# A nanobody against a SWIM-type domain protein from Saccharolobus

A phenylalanine on a target helix formed the centerpiece of this site, flanked by leucines and followed by a pair of lysines. The target was a SWIM-type domain-containing protein from Saccharolobus, possibly a single domain of it, and the binder was a 125-residue nanobody. All structures and binding outcomes here came from prediction, and none was measured.

Target sequence: MEDYRIQIKARKAVKEKRYINIRSSDGIFSIFIYLGKSQDYIVTSNACTCPSYLFNVILKKKHKYCYHIIGLKYALTAEQITRIMLPINEIRDILIDIYAYGKSLKLRKLMSRKENDFE

Starting nanobody: QVQLQESGGGLVQAGGSLRLSCAASGHTLNLYLFGWFRQAPGKEREFVGAIIWRNGRTSYADSVKDRFTISRDNAKNTVYLEMNNLKPEDTAVYYCAAFPLFLVILGLAEELAYWGQGTQVTVSS

The predicted pose of the binder on its target:
Amino acid sequence: MEDYRIQIKARKAVKEKRYINIRSSDGIFSIFIYLGKSQDYIVTSNACTCPSYLFNVILKKKHKYCYHIIGLKYALTAEQITRIMLPINEIRDILIDIYAYGKSLKLRKLMSRKENDFE
Amino acid sequence: QVQLQESGGGLVQAGGSLRLSCAASGHTLNLYLFGWFRQAPGKEREFVGAIIWRNGRTSYADSVKDRFTISRDNAKNTVYLEMNNLKPEDTAVYYCAAFPLFLVILGLAEELAYWGQGTQVTVSS
């Protein structure tokens, strides 16, 4: 039952286009970010910085994955990932802000400009 | 790099209340998830509750959810566990732990967690 609800949330996250892949201009570094409503999470195929992963996977050992991880797997298969390329120093700034403050205003501004460019 | 010291344990009658403190020393508590765990004699250590220092979000084990509250004080670098309506089954050694958030992505947060030495809570009927 919990796995069913997690999968529903994961598919919704993909539909809402919440997955960003940030690649360095030199091609060496790649990372995935989940854009939440007010918080950003660093996500991999097996770990996430979200509260659900910290509480329910790490501490309570209730689940193996949070829905952000499962959604990343779906987004990769469905090619529903927004990809951006940045110099490594800008990626570093984004990651520091997410780590220290829970979100990157720089990333959110970049994603707003990309949305406008499509219109 | 984080050192933890629990205090506030003791003997209390069933139905009573007790507040535990976990004084943290070290750098940048914003980088940590703080947890309370307990271990009764002959039992495995179990999760009680936790707080993310940066934003104050909490989560609790079902067995304590409506009776225990976790908070933190930025000025004193201290995490609190307020325990109300205590029951004899709450009798245990209570431990504070700090989990580095940046190690979550590497899968090392549990292995590199910092632990206090524990404080005894005894609830008599």
């Amino acid at each position: 039952m919990e796995d069913y609800r997690i999968q529903i949330k994961a598919r919704k996250a993909v539909k809402e286009k919440r997955y960003i892949n940030i690649r360095s201009s030199d091609g060496i570094f790649s990372i995935f970010i989940y854009l939440g409503k007010s918080q950003d999470y660093i996500v991999t195929s097996n770990a996430c910085t979200c509260p659900s992963y910290l509480f329910n996977v790490i501490l309570k050992k209730k689940h193996k994955y949070c829905y952000h991880i499962i959604g990343l797997k779906y987004a990769l298969t469905a090619e529903q990932i927004t990809r951006i390329m940045l110099p490594i120093n800008e990626i570093r700034d984004i990651l520091i802000d997410i780590y220290a403050y829970g979100k990157s205003l720089k990333l959110r501004k970049l994603m707003s400009r990309k949305e406008n460019d499509f219109e | 790099q984080v050192q933890l010291q629990e205090s506030g344990g003791g003997l209390v009658q069933a139905g009573g209340s007790l507040r535990l403190s976990c004084a943290a020393s070290g750098h940048t508590l914003n980088l940590y998830l703080f947890g309370w765990f307990r271990q009764a004699p002959g039992k495995e250590r179990e999760f009680v509750g936790a707080i993310i220092w940066r934003n104050g979000r909490t989560s609790y084990a079902d067995s304590v959810k409506d009776r225990f509250t976790i908070s933190r004080d930025n000025a004193k670098n201290t995490v609190y566990l307020e325990m109300n309506n205590l029951k004899p089954e709450d009798t245990a050694v209570y431990y504070c732990a700090a989990f580095p958030l940046f190690l979550v992505i590497l899968g090392l947060a549990e292995e590199l967690a910092y632990w206090g030495q524990g404080t005894q809570v005894t609830v008599s009927s």

Residues are numbered sequentially along each chain, without an antibody numbering scheme. The phenylalanine was target F55, and the site extended to the loop at target T44–T49 and the helix carrying target Y99. Each mutant was made from, and compared with, the best design so far, called the incumbent. All changes were in the binder.

## 1. L31S/R54K

Binder L31, in CDR1, rested against target Y99. Binder R54, in CDR2, hydrogen-bonded to the backbone of that tyrosine and lay against target Y101 and G102. The model output for L31S/R54K was severely impaired binding. The mutant could not be placed reliably. Serine offers little nonpolar surface and lysine lacks arginine's flat guanidinium group, so either change could have been responsible.

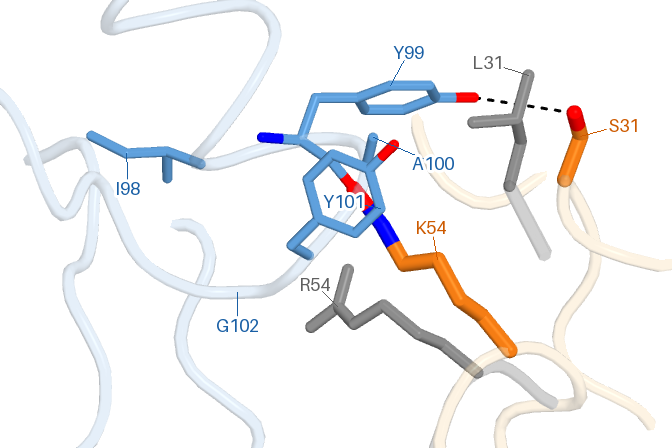
L31S/R54K near target Y99, A100, Y101 and G102, with old side chains in gray, new ones in orange and target residues in blue. In every panel, a dashed line is a polar contact in that particular model; the discussion ignores those that don't recur across predictions.

## 2. S59G

Binder S59, in CDR2, touched target F55 and hydrogen-bonded to target K60. The takeaway for S59G was that predicted binding deteriorated sharply. No dependable complex emerged. Glycine removes the hydroxyl and loosens the backbone, either of which might have unsettled this part of the interface.

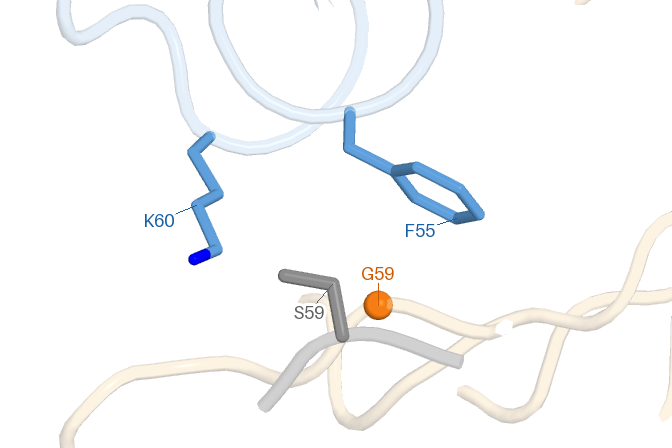
S59G beside target F55 and K60.

## 3. L31F/F102W

Binder L31 and the CDR3 residue F102 both leaned on target Y99. With L31F/F102W applied, binding was predicted to be greatly reduced. The nanobody's position became uncertain. Both changes added bulk around the same tyrosine, so crowding was plausible, although neither was tested alone.

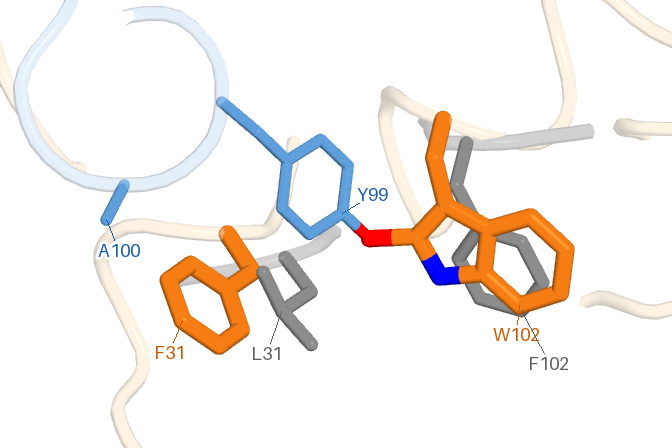
L31F/F102W beside target Y99 and A100.

## 4. S59I/E110H

Binder S59 met target F55 and K60, while E110, in CDR3, touched target I58 and formed a salt bridge with target K61. For S59I/E110H, the model returned heavily impaired binding, with no trustworthy arrangement of the chains. The pair removed a hydroxyl and a negative charge, possibly depriving both target lysines of side-chain partners.

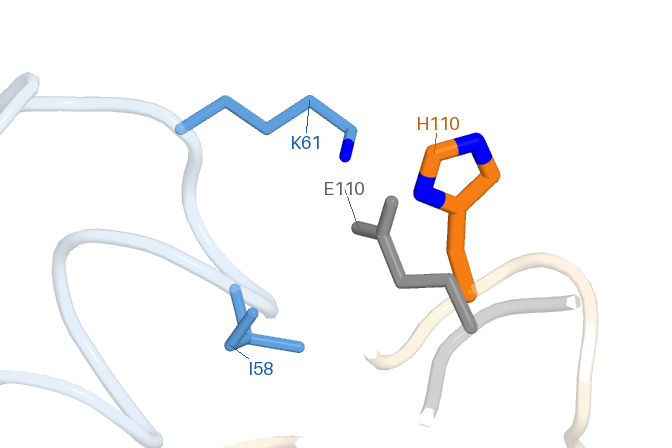
E110H near target I58 and K61, with the mutant laid onto the earlier design's pose.

## 5. I52M

Binder I52, in CDR2, nestled against target P51, L54 and F55. The result for I52M was a steep deterioration in predicted binding. The model found no convincing placement. Methionine is also nonpolar, which suggested that this patch depended on isoleucine's compact, branched shape.

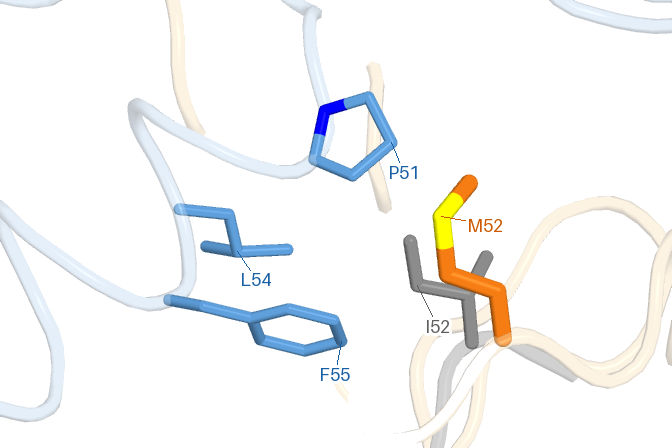
I52M beside target P51, L54 and F55.

## 6. L31V/S59R

Binder L31 contacted target Y99, and binder S59 contacted target F55 and K60. With L31V/S59R in place, expected binding was much reduced, and the binding geometry was unresolved. Valine may have fallen short of the tyrosine, or arginine may have brought unwelcome bulk and positive charge next to the lysine.

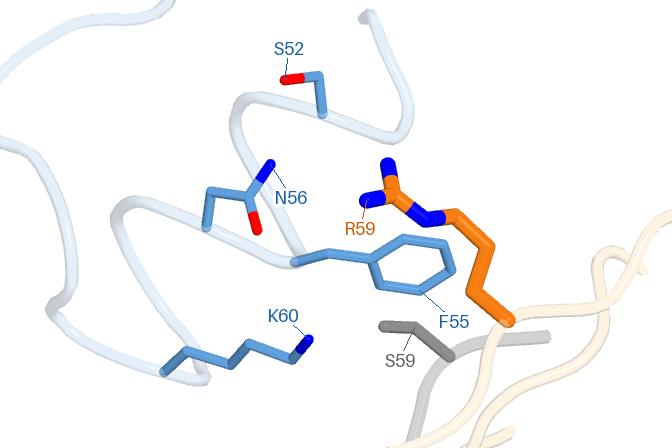
S59R among target S52, F55, N56 and K60.

## 7. R54Y/V104E

Binder R54 bonded to the backbone of target Y99 and touched target Y101 and G102. Binder V104, in CDR3, sat against target Y53 and L54. Modelling of R54Y/V104E indicated severely impaired binding and gave no reliable complex. Tyrosine cannot reproduce arginine's hydrogen-bonding geometry, and glutamate placed a charge at a nonpolar contact. Their separate costs remained unknown.

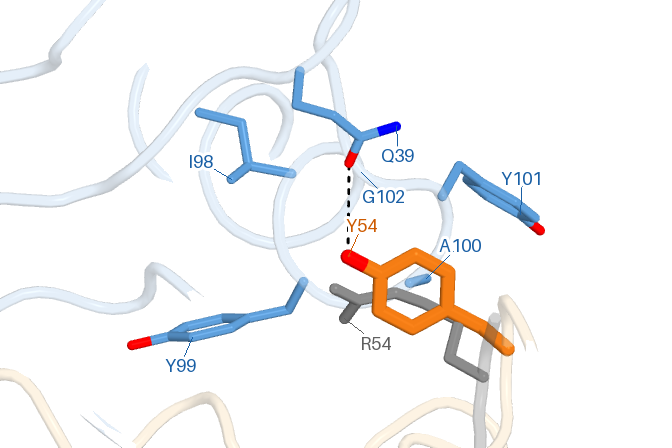
R54Y near target Q39, Y99, Y101 and G102.

## 8. S59P

Binder S59 lay against target F55 and supplied a hydrogen bond to target K60. The takeaway for S59P was a large decline in predicted binding. The mutant had no well-defined position on the target. Proline lacks the hydroxyl and constrains the backbone, which may also have disturbed the neighboring bond between the backbone of binder Y60 and target K60.

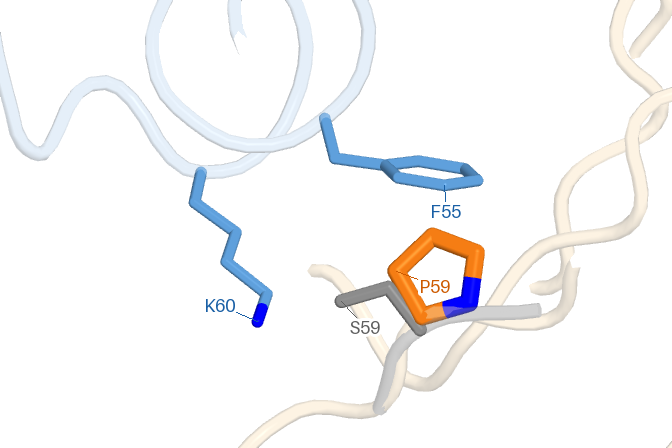
S59P near target F55 and K60, with the mutant laid onto the earlier design's pose.

## 9. I105L

Binder I105, in CDR3, lay against target I42 on a strand and target T44, A47, C48 and T49 in the adjoining loop. With I105L applied, predicted binding was enhanced, and this mutant became the incumbent. Leucine gave up target T44 but kept the other partners, so added contacts did not explain the gain. Moving the branch point farther from the backbone may have let the same nonpolar volume fit more comfortably.

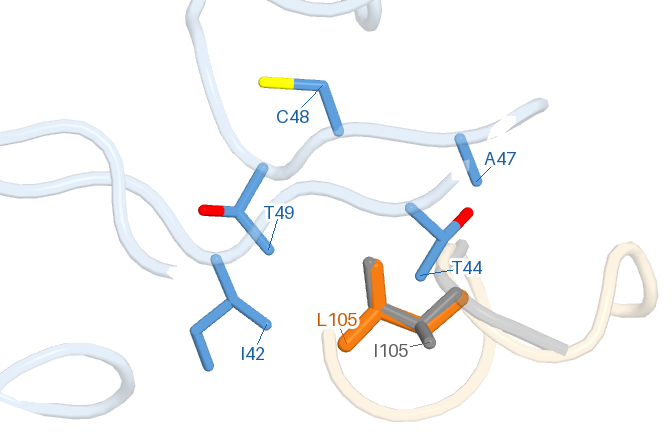
I105L beside target I42, T44, A47, C48 and T49.

## 10. L33P

Binder L33, in CDR1, touched target F55 and L59. The model output for L33P, made on the I105L background, was strongly impaired binding. Proline reached only target L54, while binder L101 and V104 both lost contact with that leucine. The short, rigid ring probably left the hydrophobic center underfilled and shifted the neighboring CDR3.

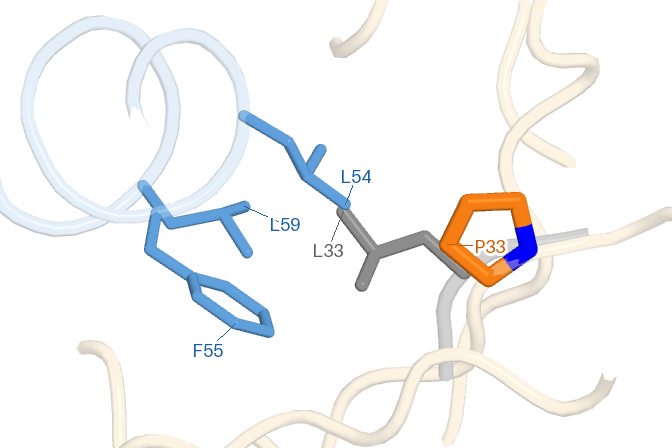
L33P beside target L54, F55 and L59.

## 11. E110L

In the incumbent, binder E110 formed a salt bridge with target K61. The outcome for E110L was that computed binding deteriorated greatly. No credible docking arrangement remained. Leucine cannot pair with a lysine's charge, and this single change suggested that the salt bridge helped hold CDR3 in place.

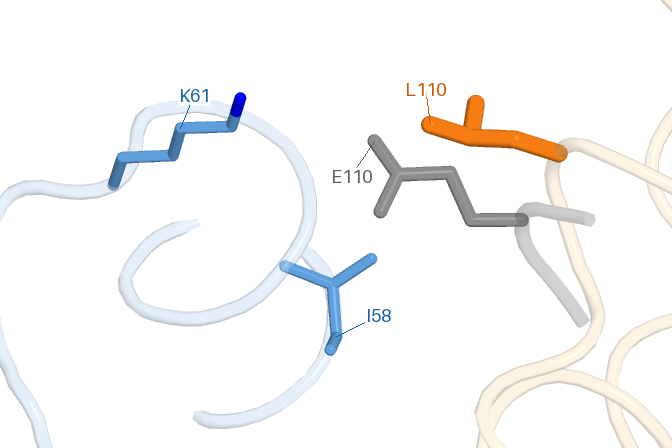
E110L near target I58 and K61.

## 12. R57S/L112Y

Binder R57, in CDR2, touched target P51, whereas L112, in CDR3, had no consistent target contact. With R57S/L112Y applied, binding was predicted to be enhanced, and both changes joined I105L in the new incumbent.

Binder S57 now touched target F55, while Y112 likewise made no lasting contact. Elsewhere, binder N30 gained a hydrogen bond to the backbone of target A100, and binder L33 reached target L54. The smaller serine may have allowed closer seating, or the tyrosine may have steadied CDR3 indirectly. Neither change could be credited alone.

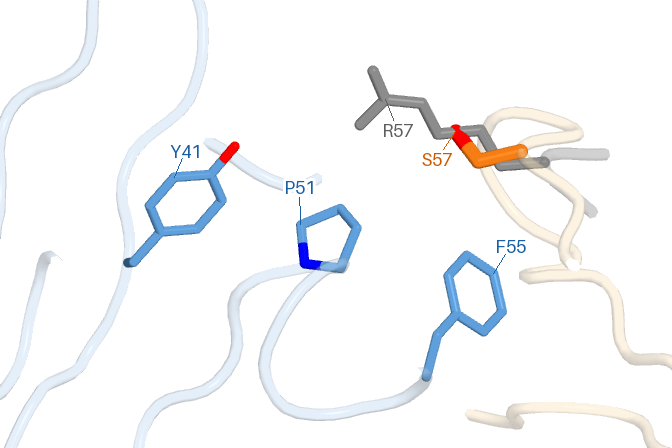
R57S near target Y41, P51 and F55.

## 13. L33Y/E110Y

Binder L33 now contacted target L54, F55 and L59, and binder E110 engaged target I58 and K61. For L33Y/E110Y, the model gave severely impaired binding.

Binder Y33 kept both leucines but lost target F55, and Y110 had no stable partner. Binder F102 picked up target T49, but the N30 hydrogen bond disappeared, as did the contacts of binder F99 with target L59 and binder L101 with target L54. Loss of the salt bridge was a likely contributor, given E110L, and the larger ring at position 33 may have added strain.

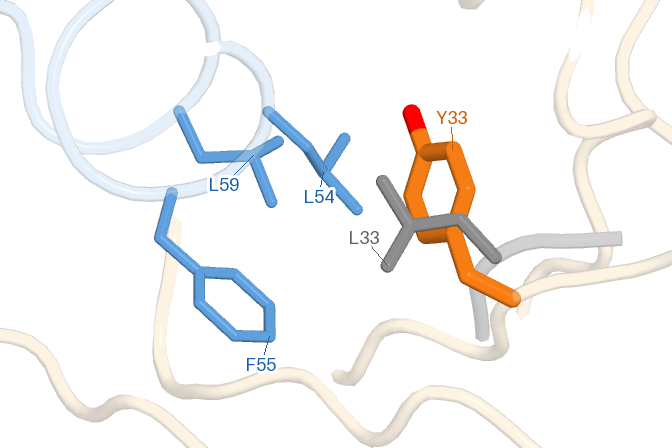
L33Y beside target L54, F55 and L59.

## 14. R54K

Binder R54 still bonded to the backbone of target Y99 and lay against target Y101 and G102. The takeaway for R54K alone was a sharp deterioration in predicted binding. The complex could not be modelled with confidence. Since lysine preserved the positive charge, the position seemed to need arginine's reach or its planar hydrogen-bond donors.

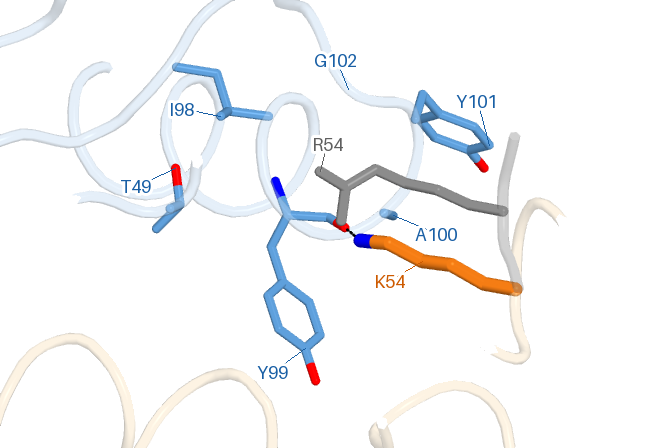
R54K near target T49, Y99, Y101 and G102.

## 15. R54F

The next change again replaced binder R54, the partner of target Y99, Y101 and G102. With R54F applied, expected binding was greatly reduced. Phenylalanine retained target Y101 and G102 but could not bond to the backbone of target Y99. Together with the lysine result, this suggested that neither a flat surface nor a charge sufficed, whereas arginine supplied both along with the hydrogen bond.

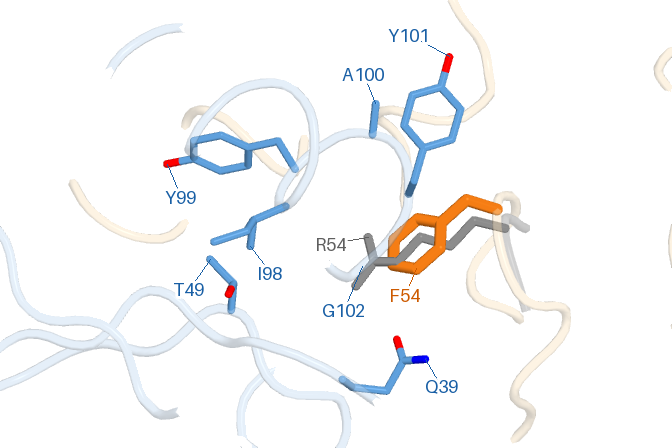
R54F near target Q39, T49, Y99, Y101 and G102.

## 16. L105M

Binder L105 rested against target I42, A47, C48 and T49. The model output for L105M was heavily impaired binding. Methionine kept the loop contacts but lost target I42. Binder F99, L101 and V104 also parted from target L59, L54 and Y53, respectively. Both isoleucine and leucine had reached target I42, so a branched side chain may have seated CDR3 better than a flexible, linear one.

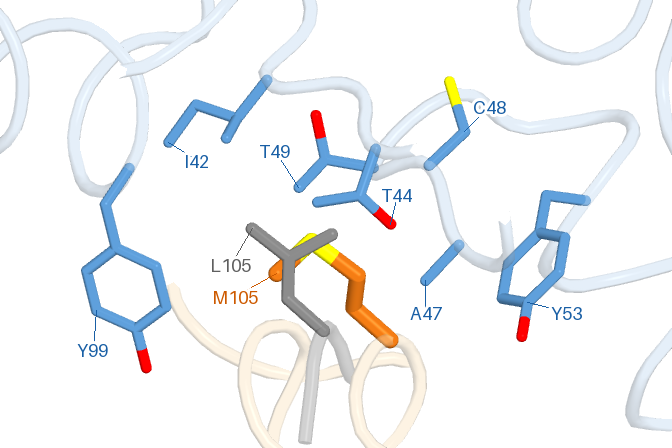
L105M among target I42, A47, C48, T49 and Y53.

## 17. S59H/F102Y

Binder S59 engaged target F55 and K60, and binder F102 leaned on target Y99. The result for S59H/F102Y was that predicted binding deteriorated, plainly though not drastically.

Binder H59 kept target F55 but lost the hydrogen bond to target K60, while Y102 stayed against target Y99. Binder F47 and Y60 also let go of target K60, and binder L33 left target L59. Binder L33, F47 and F99 gained target I58, evidently without compensating. The losses around the lysine pointed toward the histidine, although the paired change prevented a firm assignment.

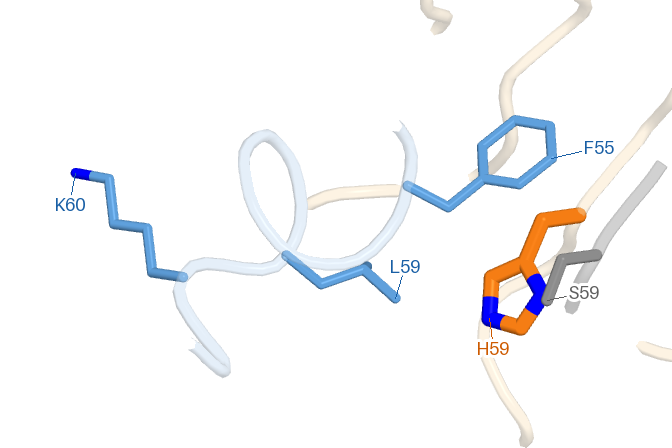
S59H beside target F55, L59 and K60.

## What the target wanted from a binder

The best design overall was I105L/R57S/L112Y. Its predicted binding was far better than that of the starting nanobody, and its interface was modelled confidently.

Final nanobody: QVQLQESGGGLVQAGGSLRLSCAASGHTLNLYLFGWFRQAPGKEREFVGAIIWRNGSTSYADSVKDRFTISRDNAKNTVYLEMNNLKPEDTAVYYCAAFPLFLVLLGLAEEYAYWGQGTQVTVSS

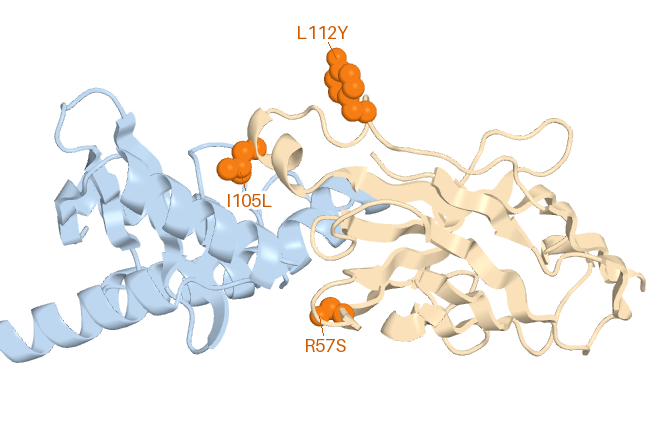
The whole final complex, with the target in pale blue, the binder in pale orange and the side chains that differ from the start as orange spheres.

The predictions favored closely fitted nonpolar side chains over target L54, F55 and L59, with leucine at binder position 33 and isoleucine at 52. Binder F47, A50, F99 and L101 also covered this patch but were never varied. Leucine at binder position 105 suited target I42 and the adjoining loop best. Binder L31 and F102 against target Y99, and V104 against target Y53, L54 and I58, were retained, though they were only ever changed in pairs.

Around this core, the predictions favored specific polar partners: binder R54 for the backbone of target Y99, the small hydroxyl-bearing S59 for target K60, and the acidic E110 for target K61. Binder S57 and Y112 were supported only as a pair.

The changes to avoid, on these predictions, were those that removed a polar partner, put proline at binder position 33 or 59, or replaced a branched side chain with methionine at 52 or 105. Keeping a residue's charge or hydrophobicity was not enough when its shape no longer suited the site.